User: The target is a bacterial putative nucleotide phosphoribosyltransferase.

Target sequence: MFFYTYEDFKEDVKILAKEIKKDFQPDALVAVARGGMSLGHSLAVALNNRNLFSLNSIHYEEKQKLDEVKIFNTPNLKSYQKILLIDDIVDSGESLTQISKLLKQEFPQIKLKIATIFYKKSASLIPDFKVKEAKEWVNFFWDIDIN

Starting binder: QGWRAVAPVLSRLPGAPRSWRRQPRSAAEGQAIFDAAEELARRRGLRHDPRVNRALRDLDRWIRSAEAREARRRGQ

Here is the predicted structure of the unmutated complex.
């Protein structure tokens, strides 16, 4: 198990923000709630970009379906061109793949890039901006246990 | 804490085997439970659930303790 600290996060946000500022300069940021919210907030501040949105995604297995992703609370992106889609980690890549398809279908003029902290080599999707491979279960510092 | 802290959280994951209610017989069985619980939690959208994170942490500690006991029994 890997314990992801706030100190780790500060360094990783610096890495991501510098690369994103250099290579993409997004007009708007879309964080995948819940896991993407901390990174989305910190990147919005670091990039001095107030166009921070979120959407919800729930990925679960049902008896008759192998994998299903429910996407809701999608922002209106008609006024934007370069969208940064943000999550904390890519596990399978299925959620981010389906979110990307939905946003491109609804807003066909957007250019979309993906940023995460963690990626997996086994995932169907590798983000455009990333920091480190997840080789173990990641326990994020923002997953506070109140019990 | 031991298995009594881990079992209630992990065995109640949707799709969890009932056998997880009983303490593992070896470090290897404990690790197999860890890997399966990790995957099940991911598929159920529970990767950020603090109860799951605590149970997996406690299971990881249990596994390391079991490995140490097994190594001492082998004279290693």
């Amino acid at each position: 198990m890997f314990f992801y600290t706030y100190e780790d996060f500060k360094e990783d946000v610096k890495i991501l923000a510098k690369e994103i500022k250099k290579d993409f300069q997004p007009d708007a940021l879309v964080a995948v709630a819940r896991g993407g919210m901390s990174l989305g907030h910190s990147l919005a501040v670091a990039l001095n970009n107030r166009n921070l949105f979120s959407l919800n995604s729930i990925h679960y297995e049902e008896k008759q379906k192998l994998d299903e992703v429910k996407i809701f609370n999608t922002p209106n992106l008609k006024s934007y061109q370069k969208i940064l889609l943000i999550d904390d980690i890519v596990d399978s890549g299925e959620s981010l793949t389906q979110i990307s398809k939905l946003l491109k279908q609804e807003f066909p003029q957007i250019k979309l890039k993906i940023a995460t902290i963690f990626y997996k080599k086994s995932a169907s999707l590798i983000p455009d901006f990333k920091v480190k491979e997840a080789k173990e279960w990641v326990n994020f510092f923002w997953d506070i246990d109140i019990n | 804490q031991g298995w009594r802290a881990v079992a209630p959280v992990l065995s109640r994951l949707p799709g969890a085997p009932r056998s997880w209610r009983r303490q593992p017989r070896s470090a290897a069985e404990g690790q197999a439970i860890f890997d399966a619980a990790e995957e099940l939690a991911r598929r159920r959208g529970l990767r950020h659930d603090p109860r799951v994170n605590r149970a997996l942490r406690d299971l990881d500690r249990w596994i390391r303790s079991a490995e140490a006991r097994e190594a001492r029994r082998r004279g290693q």

Reply: All structures and outcomes here come from computation, not from experiment.

User: What does R44->H/R47->V do to the binder?

Reply: Binder R44 hydrogen-bonds to the backbone of target E61, while R47 lies against target I89 and W137 and forms a salt bridge with D91. The variant scores far below the parent sequence, the best design so far. No reliable binding mode emerges, perhaps because valine has neither arginine's reach nor its charge.

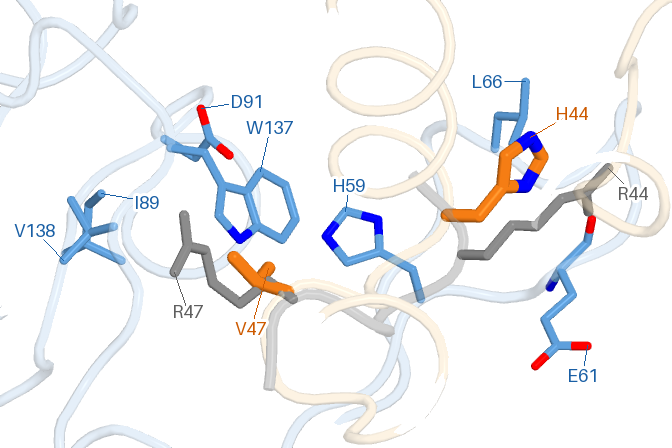
R44->H/R47->V is shown near target E61, I89, D91 and W137, with old side chains gray, new ones orange and target residues blue. Dashes in these pictures mark polar contacts in a single prediction; the text counts only contacts that most of the models share.

User: What about R42->H/P50->D/L56->Y?

Reply: R42 touches target D91, P50 meets target I144 and D145, and L56 rests on target W137. This scores below the parent sequence, and its placement is uncertain. The new aspartate may repel target D145.

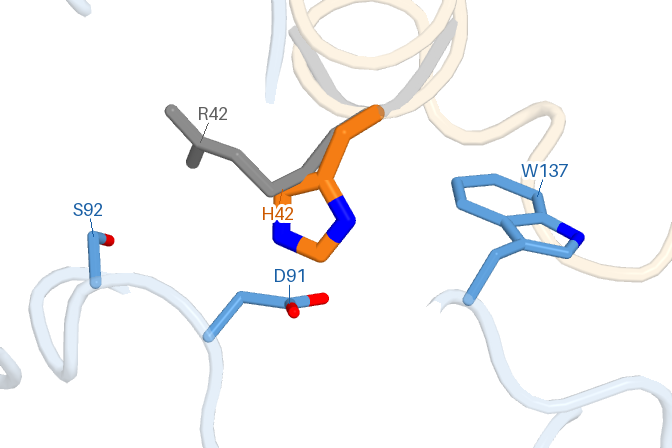
R42->H is overlaid on the earlier design's pose near target D91 and W137.

User: And R44->P/R47->K/P50->V?

Reply: The old residues contact the target at E61, at I89, D91 and W137, and at I144 and D145, respectively. The round scores far below the parent sequence, with no dependable fit. Proline may disrupt the binder's second helix, and lysine may substitute poorly for R47.

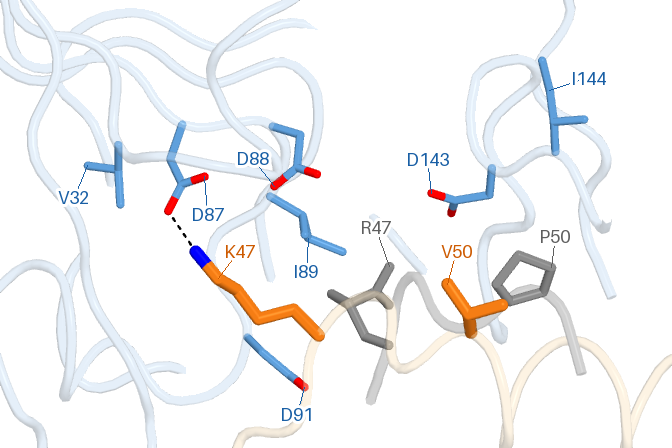
R47->K/P50->V appears with target I89, D91 and I144.

User: How does N53->R/D60->Q fare?

Reply: In the binder's third helix, N53 hydrogen-bonds to target W137 and touches N139, while D60 has no consistent partner. The pair scores far below the parent sequence. The new contacts are unclear, but arginine may be too long to replace asparagine here.

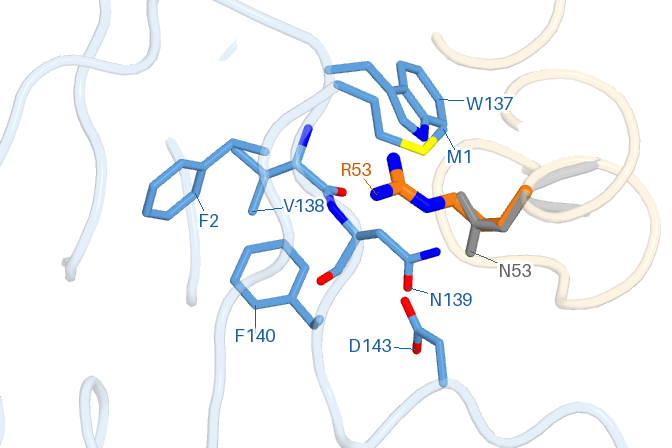
N53->R is overlaid on the earlier design's pose near target W137 and N139.

User: What happens with R42->T/P50->Q?

Reply: R42 sits against target D91, and P50 against target I144 and D145. This variant scores above the parent sequence and replaces it. T42 keeps the D91 contact, while Q50 only grazes proline's partners. Binder F34 and A41 now meet target W137, though N53 leaves target N139 and R47 nears the similarly charged target K120. Better packing around W137 may explain the gain, but neither mutation can be credited alone.

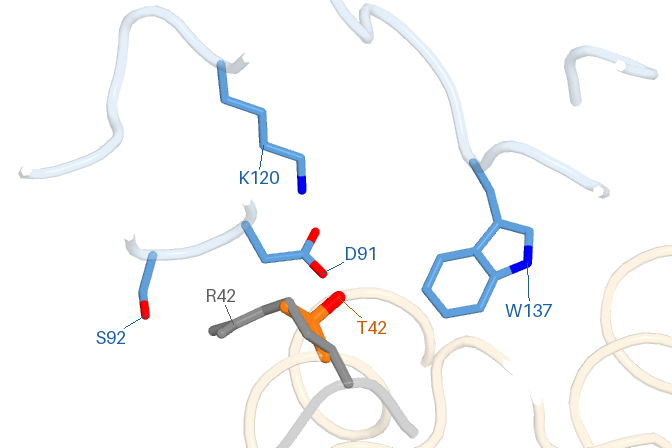
R42->T is shown with target D91, K120 and W137.

User: What about R43->K/R47->W/H48->R?

Reply: R43 now only brushes target H59, L66 and D67, and R47 pairs with target D91. H48 nestles against target G35, F140 and D143, hydrogen-bonding to D88 and D143. The result scores far below the parent sequence and cannot be placed reliably. Bulkier residues probably disturb this binder loop's polar contacts.

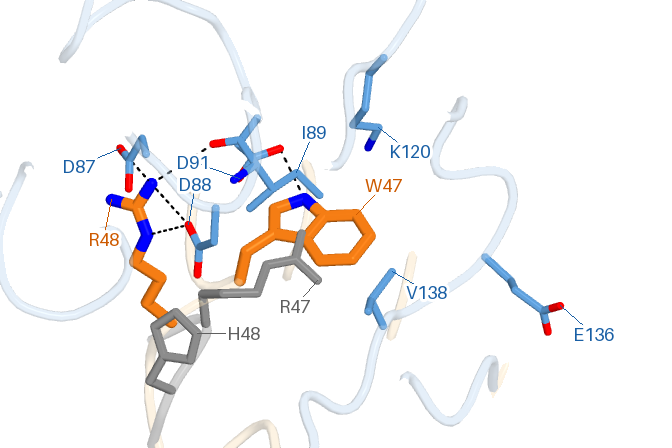
R47->W/H48->R appears with target D88, I89 and D91.

User: And R47->K/R54->G?

Reply: Both arginines form salt bridges, R47 with target D91 and R54 with target D145, and R54 also touches target N147. This scores far below the parent sequence, without a clear binding mode. Charge alone may be insufficient at position 47, or glycine may loosen the third helix.

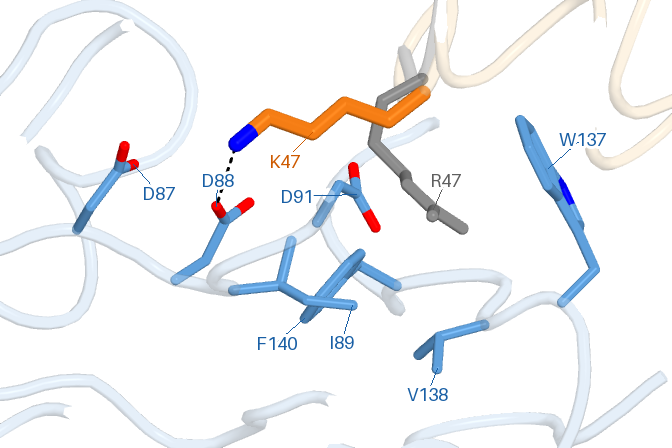
R47->K is shown with target I89, D91 and W137.

User: What does E38->L/R44->Q do?

Reply: In the parent sequence, E38 lies on target W137 and R44 on target L66. The pair scores far below it. No trustworthy arrangement is predicted, so the contacts offer no explanation.

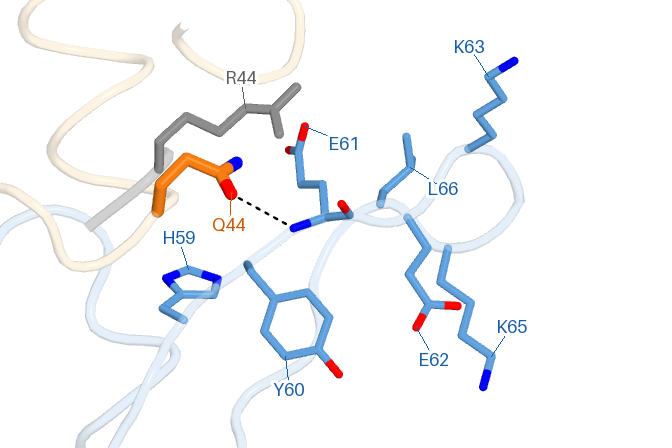
R44->Q appears with target H59, E61 and L66.

User: How about R47->V/N53->S?

Reply: R47 spans target I89, D91 and W137, and N53 hydrogen-bonds to that same tryptophan. The variant scores far below the parent sequence. Its position is unresolved, but both shorter side chains plausibly fail to reach their partners.

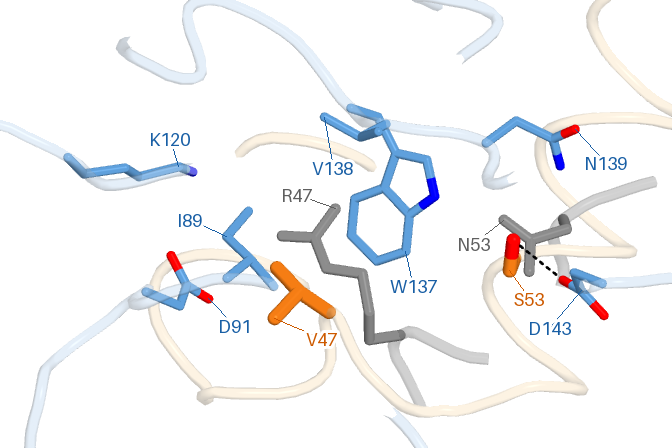
R47->V/N53->S is shown with target I89, D91 and W137.

User: And L46->M/R54->Q?

Reply: Loop residue L46 skims target W137, while R54 engages target D145 and N147. This round scores below the parent sequence. M46 touches as lightly as leucine does, and Q54 only grazes D145, so the lost salt bridge and N147 contact are the likelier cost.

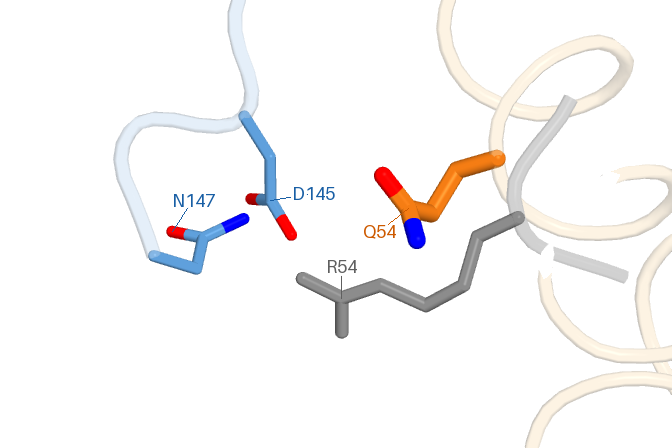
R54->Q appears with target D145 and N147.

User: What happens with R54->K/L56->H?

Reply: R54 pairs with target D145, and L56 covers part of target W137. Together the mutations score far below the parent sequence, leaving no credible fit. Since lysine keeps the charge, replacing leucine with polar histidine beside the tryptophan may be the larger problem.

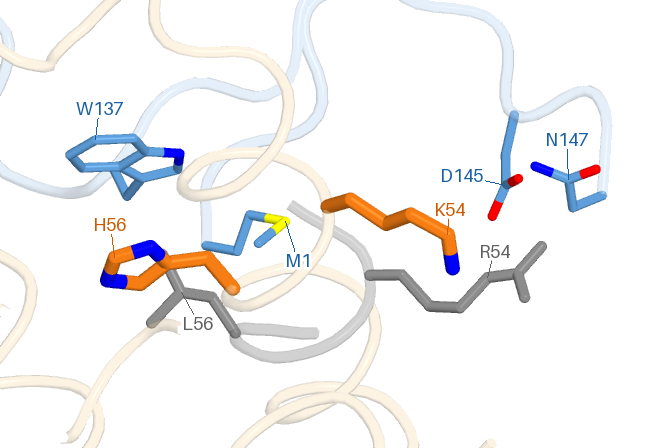
R54->K/L56->H is shown with target W137, D145 and N147.

User: What about T42->H/N53->R/D60->E?

Reply: T42 touches target D91, N53 hydrogen-bonds to target W137, and D60 brushes target M1. This scores far below the parent sequence, with uncertain placement. H42 and R53 each appear in an earlier losing variant, so either may fit poorly.

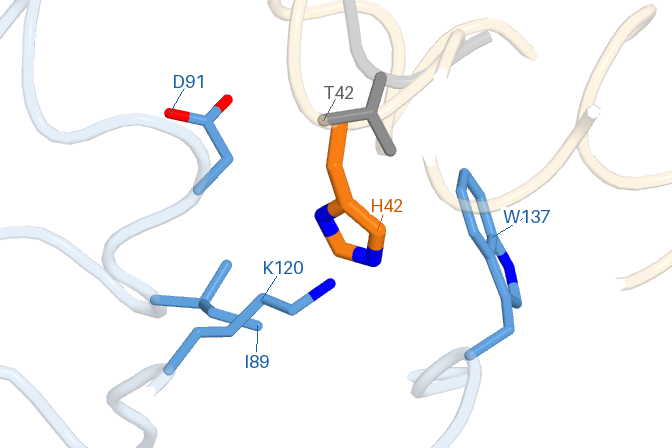
T42->H appears with target D91, K120 and W137.

User: And R43->W/R47->A/L56->Y?

Reply: R43 skims the target around L66, R47 bridges to target D91, and both R47 and L56 lean on target W137. The combination scores far below the parent sequence. Its contacts cannot be assigned, but alanine likely forfeits most of arginine's interactions, and tyrosine may crowd W137.

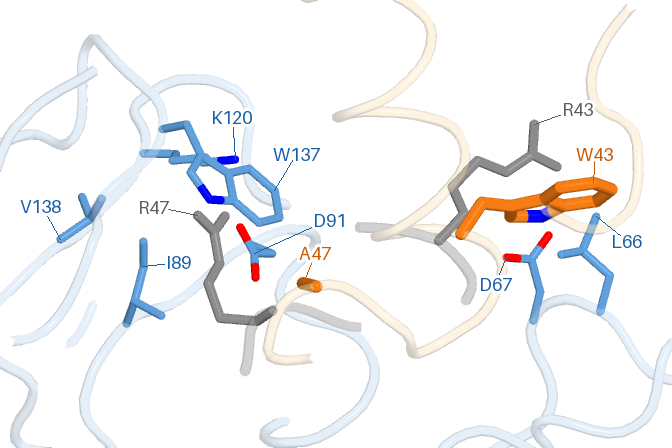
R43->W/R47->A is overlaid on the earlier design's pose near target L66, D91 and W137.

User: How does E38->N/R54->S fare?

Reply: E38 rests on target W137, and R54 reaches target D145 and N147. The pair scores below the parent sequence. N38 still meets W137, S54 hydrogen-bonds to D145, and binder V52 and D60 gain packing with target W137 and M1, respectively. These apparently do not make up for arginine's contacts.

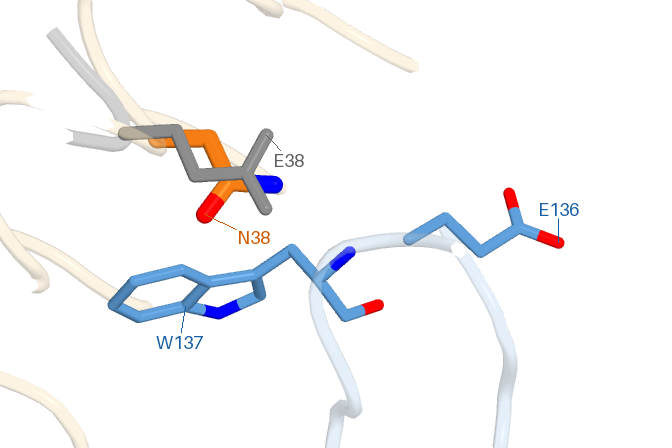
E38->N is shown with target E136 and W137.

User: What about E38->I/R54->H?

Reply: The same contacts are at stake, E38 with target W137 and R54 with target D145 and N147. This variant scores above the parent sequence and is carried forward. I38 lies on W137, and H54 hydrogen-bonds to target D143. Binder R47 trades its D91 salt bridge for simple packing, leaves target I89 and hydrogen-bonds to the backbone of target V138. The backbone of H48 bonds to target R34, while binder F34 leaves W137. Nonpolar isoleucine may suit the tryptophan ring, but leucine at 38 belongs to a losing pair, so hydrophobicity alone is no sure explanation.

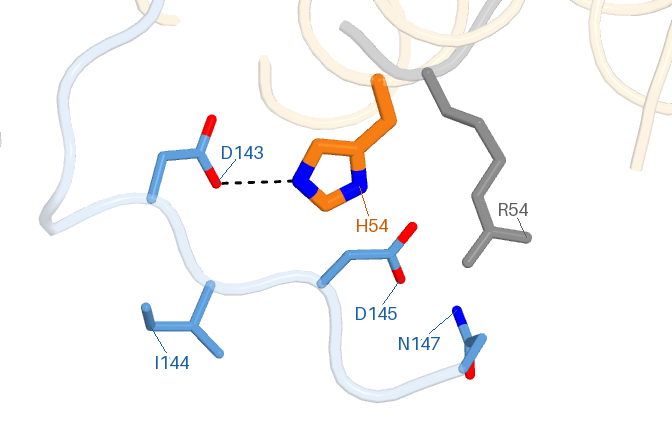
R54->H appears with target D143, D145 and N147.

User: And L10->G/F34->K?

Reply: L10, in the first helix, has no lasting target contact, and F34 touches target M1. This scores below the parent sequence. K34 barely reaches M1, binder R57 loses M1, and T42 and R47 lose their packing with target D91, though R47 gains target F140. Losing the aromatic ring may loosen this edge, or glycine may destabilize its helix.

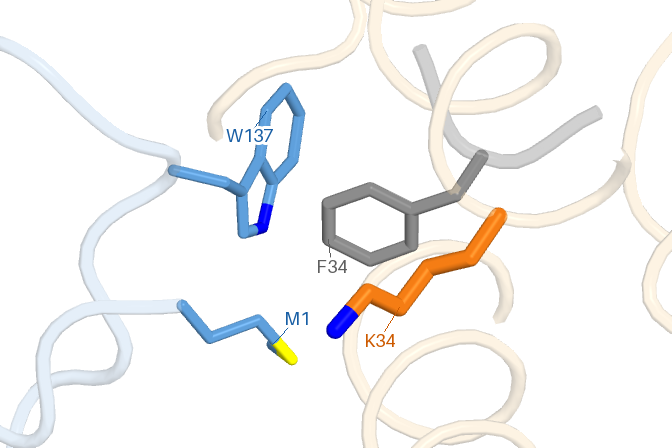
F34->K is shown with target M1 and W137.

User: What does L13->F/R51->V/D58->R do?

Reply: L13 is in a loop and the others are in the third helix, none in steady contact with the target. The variant scores above the parent sequence and takes its place. The new residues make no steady contact either, but the binder shifts. R47 regains target I89 and the D91 salt bridge, again nearing K120, while the hydrogen bonds to target V138 and R34 disappear. The benefit is presumably indirect, and the contacts do not reveal which mutation supplies it.

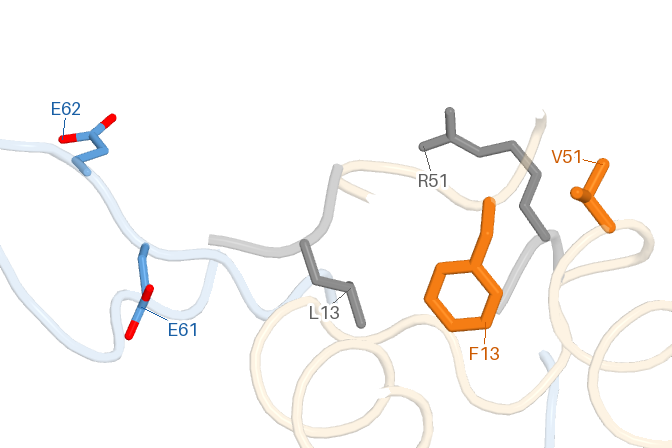
L13->F/R51->V appears with target E61 and E62.

User: Which design is best overall?

Reply: The one carrying L13->F/E38->I/R42->T/P50->Q/R51->V/R54->H/D58->R. It scores far above the starting binder, and its interface is predicted with confidence.

Final binder: QGWRAVAPVLSRFPGAPRSWRRQPRSAAEGQAIFDAAIELATRRGLRHDQVVNHALRRLDRWIRSAEAREARRRGQ

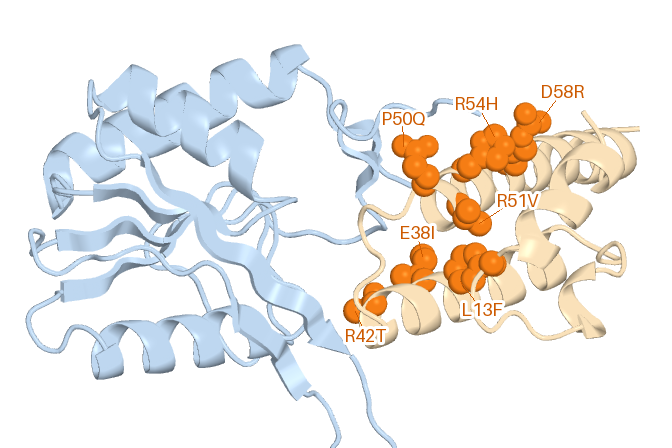
The whole final complex is shown with the target pale blue, the binder pale orange and side chains that differ from the start as orange spheres.

User: What does this target want from a binder?

Reply: The predictions favor surrounding target W137 with nonpolar side chains, here binder F34, I38, A41 and L56, plus a hydrogen bond from N53. They also favor keeping two binder loop residues: R47, long and positive enough to span target I89, W137 and D91, and H48, which hydrogen-bonds to target D88 and D143. Compact T42 adds packing against D91.

Along the target's acidic tail, the favored design uses hydrogen-bond donors and positive charge: Q50 bonds to the backbone of target I144, H54 bonds to target D145, and R57 forms a salt bridge with it. Binder F34, R57 and D60 also cover target M1.

The predictions disfavor replacing R47, H48 or N53, putting tyrosine or histidine at binder position 56 or lysine at 34, and introducing glycine or proline into the helices. Every round changes several residues at once, so these preferences are inferences from combinations.